Scientist: The surface this minibinder covers on its target, a DUF35 domain-containing protein, is an exposed strand edge with the strands and loops around it.

The target sequence is: MSSPLEYLNADGADEADFEQPMRELFAYRDGDHWRDGIVTGVKRGSDGRAHVQFDGRMWVTTDDIRESTHYIAVLLNPDSTVYAEVITGYHDGAPAELIRDIDLVDGGTNVGTEWRPLDEQAVGTRVRYRYTGTAELEAAEA

The 84-residue starting binder is: LRVIVAEHDNNFILYIYWPSGAVVIQDVNLDDYGREDDEIVDIIIFKDKEGKGEGGHPADYYLVVSFKDGKKVFIFLIKPEDLR

Structure prediction before any mutation:
């Protein structure tokens, strides 16, 4: 299986295959715009086609869904619990080699946290990142 | 202000989270600035001079990239908040 979207288009797919895209990231058409969204519902319509809900509200058919150019980076705490999930983009078909979370707090101090890939391949539309460090840095005038 | 930096070799994708809740995406390619093959050690946010911007928040912010040898610093203007 090369893509969660293929489960929605499979002829004769069983219920388990039909649920595979749940909580995965896709691009869907919203008017004349394409948007990234998380699948929050899937059902088979009376027309025999899959109908997919994004972000708890937008229902579309599979004709209005495509693979996203983005993925979900799962940033893990040192204890392997999920710190955050952030949507980021592929570049040349590869996920980010390093993710930094940089927060400029009052007083001009930066707090930087780093994550590196834990998995070499995505699981669905998610790539896990292991925590590799946190640093507190004073922001300096350049 | 919070920035998620997704690094792809010399291509950085910035996800800029403004205090208003707005999220802005900005691509930065270090090759455009003649980057040499050196290890990045820090990325920080620098806020430019206060008191001249809109409402105390639209001051210019810069992403500052420093390297292990300490001889180069690249400075990039962070894309402003979309106020729409």
């Amino acid at each position: 299986m090369s893509s969660p979207l293929e489960y929605l288009n499979a002829d004769g797919a069983d219920e388990a295959d039909f649920e595979q895209p749940m909580r995965e990231l896709f691009a869907y058409r919203d008017g004349d715009h394409w948007r990234d969204g998380i699948v929050t519902g899937v059902k088979r319509g009376s027309d025999g086609r899959a109908h997919v809900q994004f972000d708890g509200r937008m229902w579309v058919t599979t004709d209005d869904i495509r693979e996203s150019t983005h993925y979900i980076a799962v940033l893990l705490n040192p204890d392997s619990t999920v710190y955050a999930e952030v949507i980021t983009g592929y570049h040349d078909g590869a996920p980010a080699e390093l993710i930094r979370d940089i927060d400029l707090v009052d007083g001009g101090t930066n707090v930087g946290t780093e994550w590196r890939p834990l998995d070499e391949q995505a699981v669905g539309t998610r790539v896990r990142y292991r925590y590799t460090g946190t640093a507190e840095l004073e922001a300096a005038e350049a | 202000l919070r920035v998620i930096v997704a690094e792809h070799d010399n291509n950085f994708i910035l996800y800029i989270y403004w205090p208003s809740g707005a999220v802005v995406i900005q691509d930065v390619n270090l090759d455009d600035y003649g980057r040499e093959d050196d290890e990045i050690v820090d990325i920080i946010i620098f806020k430019d001079k206060e008191g001249k911007g809109e409402g105390g928040h639209p001051a210019d912010y810069y992403l500052v990239v420093s390297f292990k040898d300490g001889k180069k610093v690249f400075i990039f203007l962070i894309k402003p908040e979309d106020l729409r």

How do they meet?

Colleague: The binder's first strand pairs with the target's backbone from Glu97 to Leu104, supported by side chains from its second, fourth and fifth strands. All structures and effects on binding here are computed, not measured. Each step is compared with the template, the best design so far.

Scientist: What does Val41Ile do?

Colleague: It is predicted to be neutral, so the template stays. Either side chain at this fourth-strand position only grazes the target's Arg100.

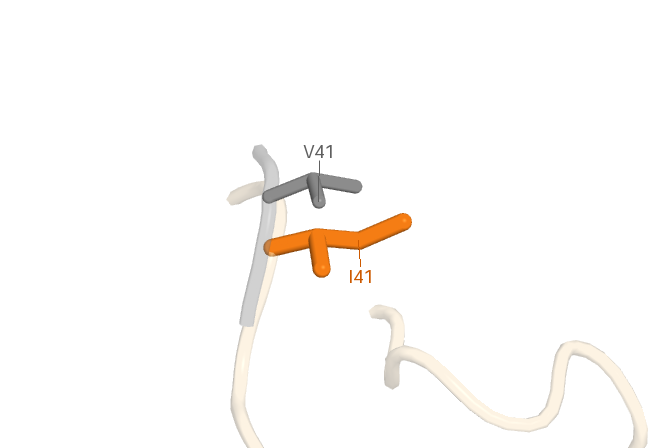
Val41Ile, with the old side chain gray and the new one orange; target residues, blue in close-ups, are too distant to appear. Throughout, dashed lines are the polar contacts of just the one model drawn; a bond that most other predictions lack is treated as absent in the text.

Scientist: And Ile4Pro, Val5Ala and Ile43Thr together?

Colleague: They are predicted to be severely damaging. In the template, Ile4 rests against the target's Asp101, Val5 pairs with the backbone of Arg100, and Ile43 contacts Arg100 and Ile102. The variant has no reliable modelled placement. Proline suits strands poorly and the other mutations remove hydrophobic surface, so any could contribute.

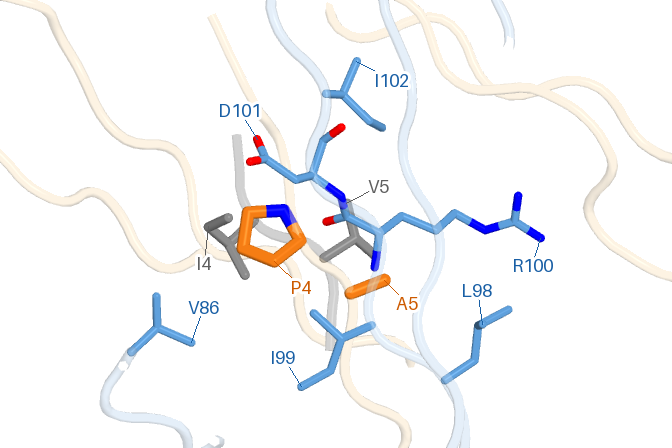
Ile4Pro and Val5Ala laid onto the template's pose, with target Val86 and Leu98 through Ile102.

Scientist: What about Glu7Arg, His8Phe and Phe46Tyr?

Colleague: That variant scores below the template, and its pose is uncertain. The binder's Glu7 normally forms a salt bridge with target Arg100, His8 hydrogen-bonds to the backbone of target Gly89, and Phe46 lies against target Ala140 and Glu141. Charge reversal and a lost hydrogen bond are plausible costs, but neither is isolated.

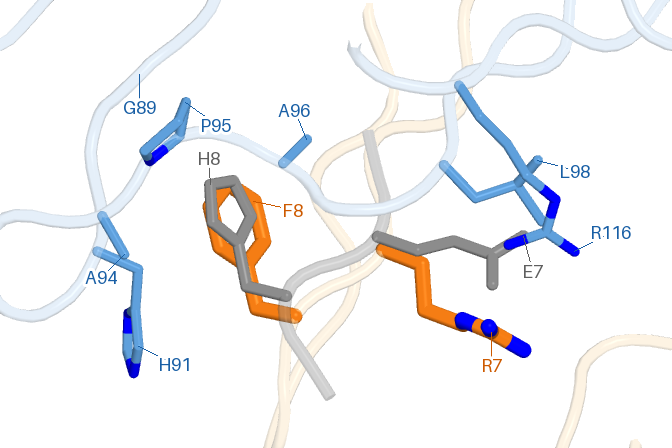
His8Phe and Glu7Arg, with target residues including Gly89, His91 and Leu98.

Scientist: How does Ile45Leu fare?

Colleague: It is predicted to impair binding. Ile45, in the fourth strand, nestles against the target's Ile102 and Leu104, and its backbone bonds to Asn110. Leucine yields no dependable pose. Since the two are equal in size, isoleucine's shape or preference for strands probably matters.

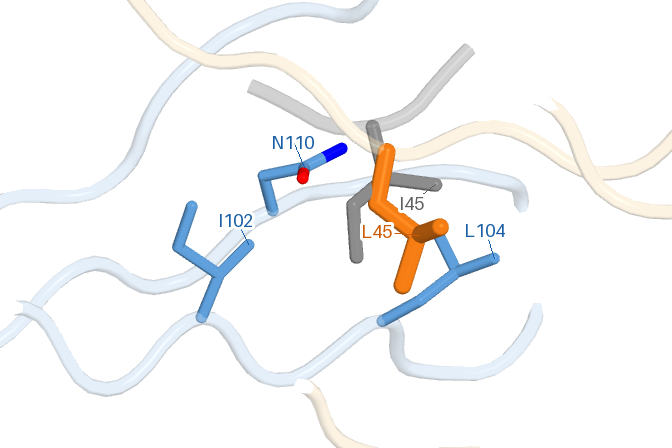
Ile45Leu beside target Ile102, Leu104 and Asn110.

Scientist: What happens with Arg2Trp?

Colleague: The variant is predicted to bind much more weakly. Arg2, early in the first strand, makes a salt bridge with the target's Asp101. Bulky, uncharged tryptophan cannot replace that, which may explain why no convincing complex emerges.

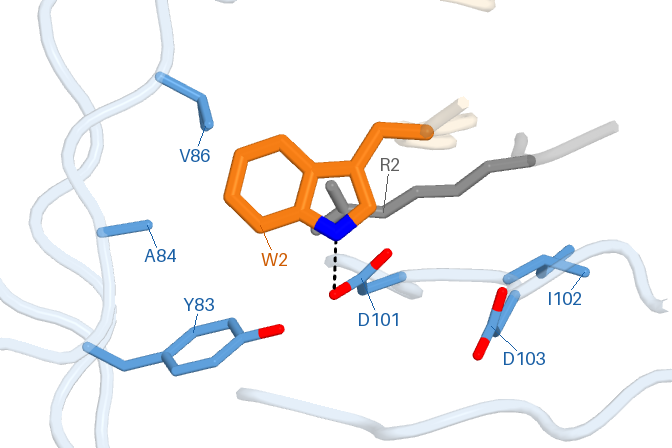
Arg2Trp, with target residues including Tyr83, Asp101 and Asp103.

Scientist: And Asp9Ala?

Colleague: It is predicted to be tolerated, but is not carried forward. This loop residue loses its backbone hydrogen bond to the target's Glu97. Elsewhere, binder Tyr15 gains a hydrogen bond to target Thr88, while binder Phe46 leaves target Ala140 and Glu141. The aspartate appears dispensable.

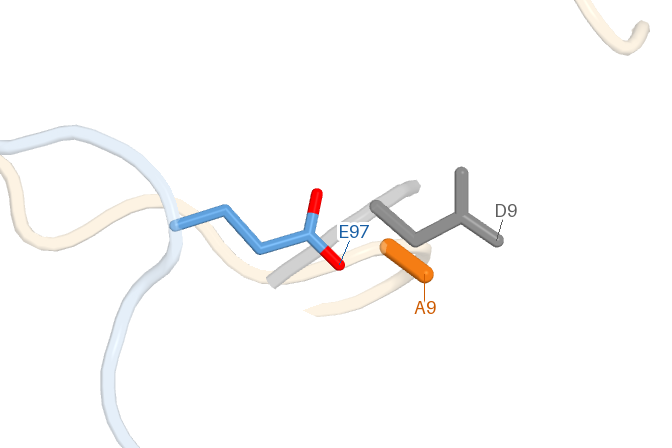
Asp9Ala near target Glu97.

Scientist: What does Ala6Phe do?

Colleague: It is predicted to improve binding and becomes the template. Alanine at this first-strand position reaches only the target's Thr88. Phenylalanine also reaches Val86, Ala96 and Ile99, and its backbone bonds to His91. The binder's His8 and Asn11 rearrange their contacts too, but the likely benefit is the ring covering a largely hydrophobic patch that a methyl group cannot span.

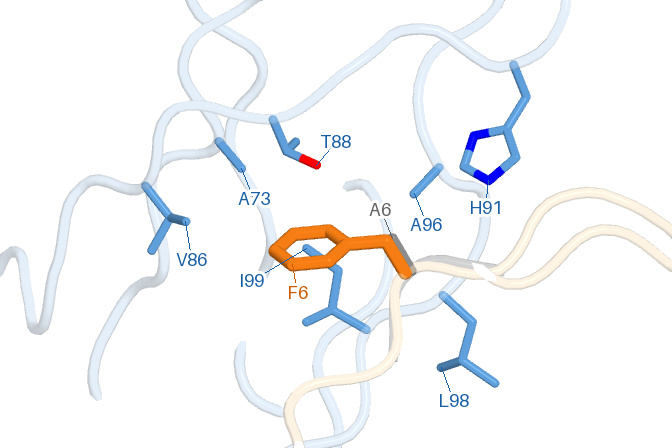
Ala6Phe, with target residues including Val86, Thr88, Ala96 and Ile99.

Scientist: How about Leu1Lys, Phe6Gln and Ile13Thr?

Colleague: Together they score far below the template, with no trustworthy pose. Beforehand, Leu1 pairs with the backbone of target Leu104, Phe6 covers the hydrophobic patch, and second-strand Ile13 touches target His91. All become more polar, which plausibly weakens packing, though their effects cannot be separated.

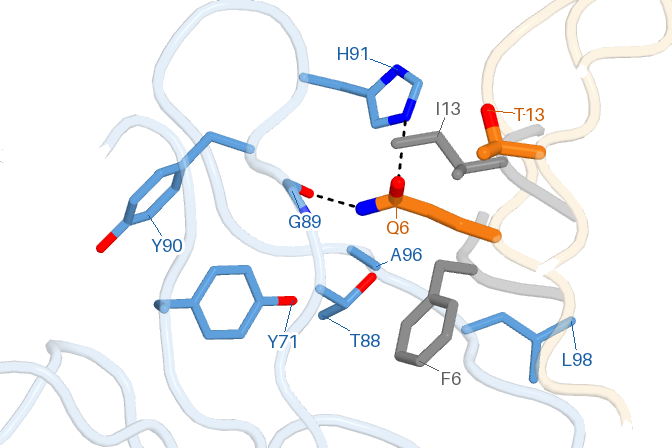
Phe6Gln and Ile13Thr, with target residues including Thr88, His91 and Ala96.

Scientist: And Phe6Arg, His8Arg and Tyr61Val?

Colleague: They are predicted to be strongly deleterious. Besides Phe6's contacts, the template has His8 against target His91, Ala94 and Glu97, and fifth-strand Tyr61 against target Leu104. The variant cannot be placed reliably. Charge on a hydrophobic patch or the loss of any of these rings could be responsible.

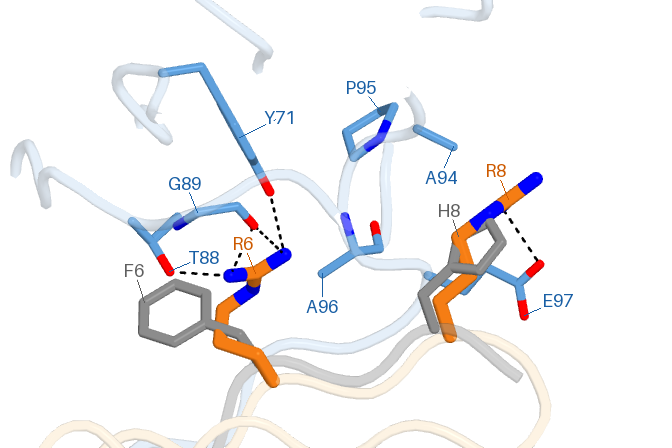
Phe6Arg and His8Arg, with target residues including Thr88, Ala94 and Glu97.

Scientist: What is the effect of Val3Asn?

Colleague: It is predicted to impair binding greatly. Val3 pairs backbone to backbone with the target's Ile102. Asparagine could in principle do likewise, yet the pose becomes uncertain. It favors strands less than valine does, so it may unsettle the geometry that pairing needs.

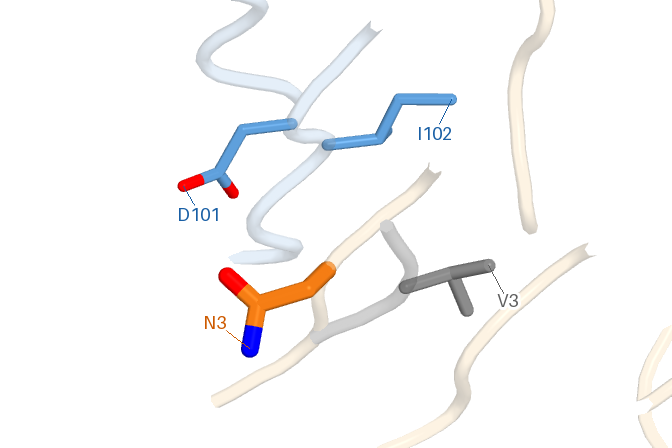
Val3Asn laid onto the template's pose, beside target Asp101 and Ile102.

Scientist: And Asp42Asn?

Colleague: It is predicted to be beneficial and joins the template. Aspartate in this fourth-strand position leans on the target's Leu137, whereas asparagine only brushes Leu137 and Glu138. Binder Asn11 also regains a hydrogen bond to target His91. Removing negative charge near Glu138 may help, though the contacts offer no clear explanation.

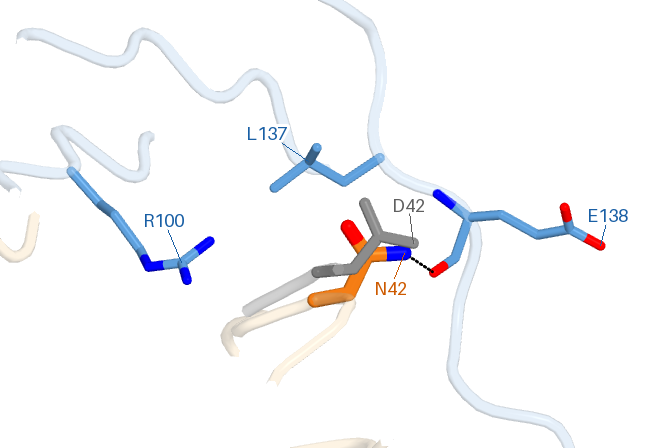
Asp42Asn with target Arg100, Leu137 and Glu138.

Scientist: How does Val5Asp compare?

Colleague: It scores below the template. Backbone pairing with target Arg100 survives, but contacts shift along the binder's first strand: Leu1 and Val3 gain packing against target Leu104, while Arg2 loses target Asp103 and Ile4 loses target Asp101. Aspartate, a poor strand former, may strain this segment.

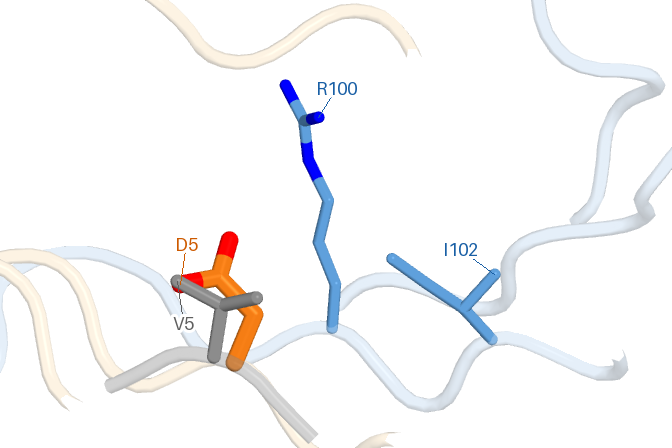
Val5Asp beside target Arg100 and Ile102.

Scientist: What about Ile40Trp, Val41Ala and Ile45Tyr?

Colleague: The combination is predicted to be damaging. Binder positions 40 and 41 start out only skimming target Arg100. In the variant the binder shifts, Trp40 grazes target Glu141, and neither Ala41 nor Tyr45 keeps a stable contact. Losing Ile45's hold on target Ile102, Leu104 and Asn110 may outweigh a new hydrogen bond from binder Tyr61 to target Asp106, but any of the mutations could drive the shift.

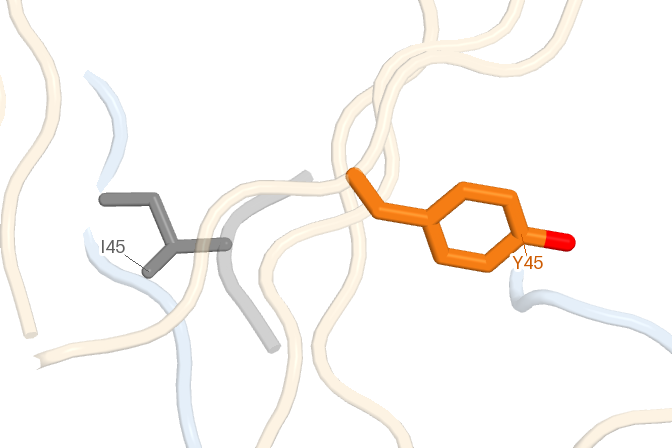
Ile45Tyr, with the old binder laid onto the new pose and no target residue near enough to draw.

Scientist: And Tyr15Thr?

Colleague: That variant is predicted to bind far more weakly. From the second strand, Tyr15 hydrogen-bonds to the target's Ile87 backbone and to Thr88, against which it also rests. Threonine keeps a hydroxyl but is probably too short to substitute, and no credible pose results.

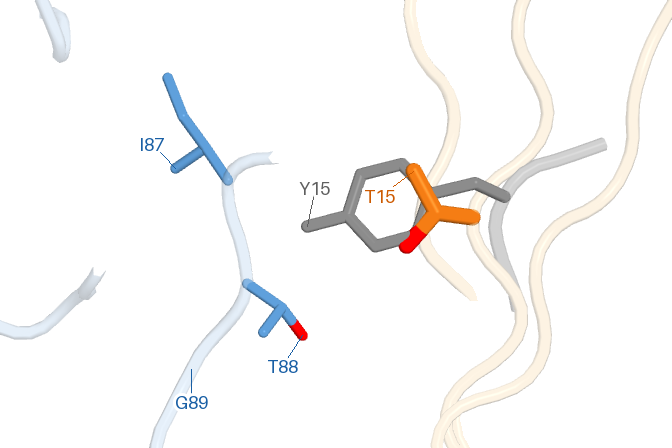
Tyr15Thr with target Ile87, Thr88 and Gly89.

Scientist: What does Ile40Val do?

Colleague: It is predicted to be neutral and is not kept. Both versions of this loop residue make only glancing contact with target Arg100, so there seems little to lose.

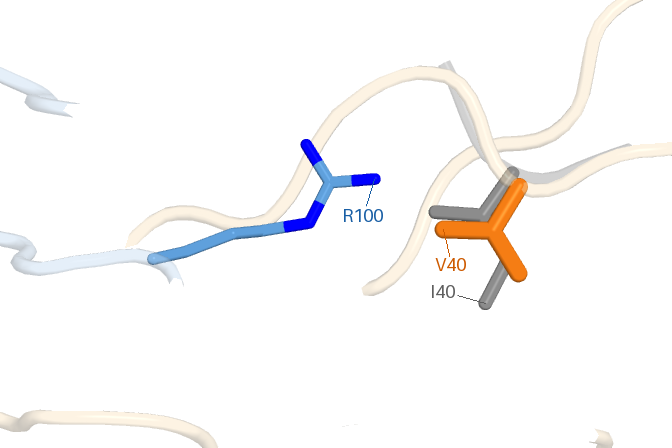
Ile40Val near target Arg100.

Scientist: And Asn11Gln?

Colleague: It is predicted to be tolerated, leaving the template unchanged. This second-strand residue retains its packing and backbone bond with target His91, while its side-chain hydrogen bond moves from His91 to Asp92, apparently an even trade.

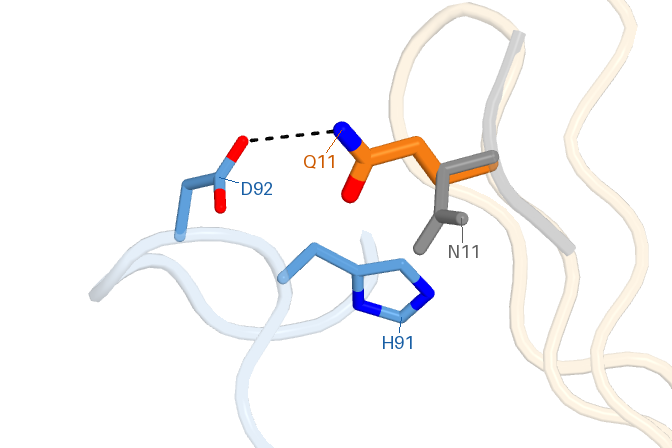
Asn11Gln beside target His91 and Asp92.

Scientist: How do Asp9Lys, Tyr15His and Glu54Tyr fare?

Colleague: Together they are predicted to be advantageous and are carried forward. Asp9 sits near the target's like-charged Glu97, whereas Lys9 forms a salt bridge with it and keeps the backbone bond. His15 preserves packing and hydrogen bonding with target Thr88, though not the bond to Ile87. Binder loop position 54 has no lasting target contact either way. Charge matching is an appealing explanation, but no mutation can be credited alone.

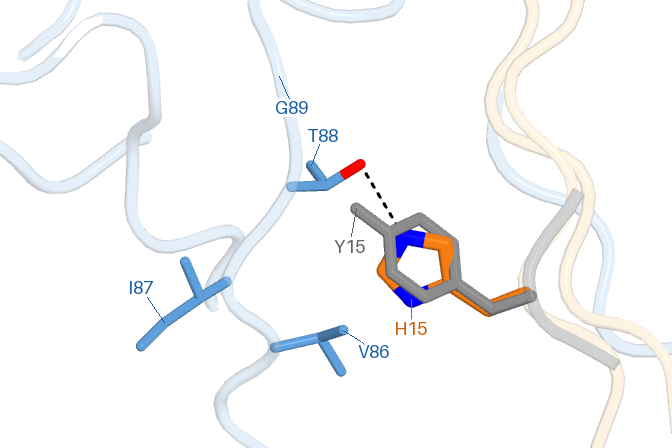
Tyr15His with target Val86, Ile87, Thr88 and Gly89.

Scientist: Which design is best overall?

Colleague: That one, carrying Ala6Phe, Asp9Lys, Tyr15His, Asp42Asn and Glu54Tyr. It is predicted to bind much more tightly than the start, with a confidently modelled interface.

Its sequence is: LRVIVFEHKNNFILHIYWPSGAVVIQDVNLDDYGREDDEIVNIIIFKDKEGKGYGGHPADYYLVVSFKDGKKVFIFLIKPEDLR

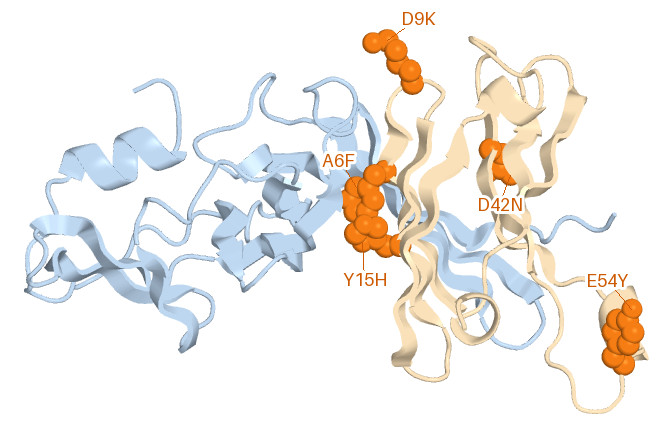
The final complex, with the target pale blue, the binder pale orange and side chains that differ from the start as orange spheres.

Scientist: So what does this target want from a binder?

Colleague: The predictions favor a first strand that pairs with the target's edge, with strand-forming valines at binder positions 3 and 5, Arg2 opposite target Asp101, and a large hydrophobic side chain at 6. They also favor isoleucine at 45 against target Ile102 and Leu104, and a hydrogen-bonding ring at 15 beside target Thr88. Uncharged asparagine is preferred to aspartate at 42. Binder Glu7 and Lys9 complement target Arg100 and Glu97, though that evidence comes from combined mutations.

They argue against proline or poor strand formers in the middle of the paired strand, a short side chain at 15, reshaping Ile45 and, less certainly, polar residues at 6.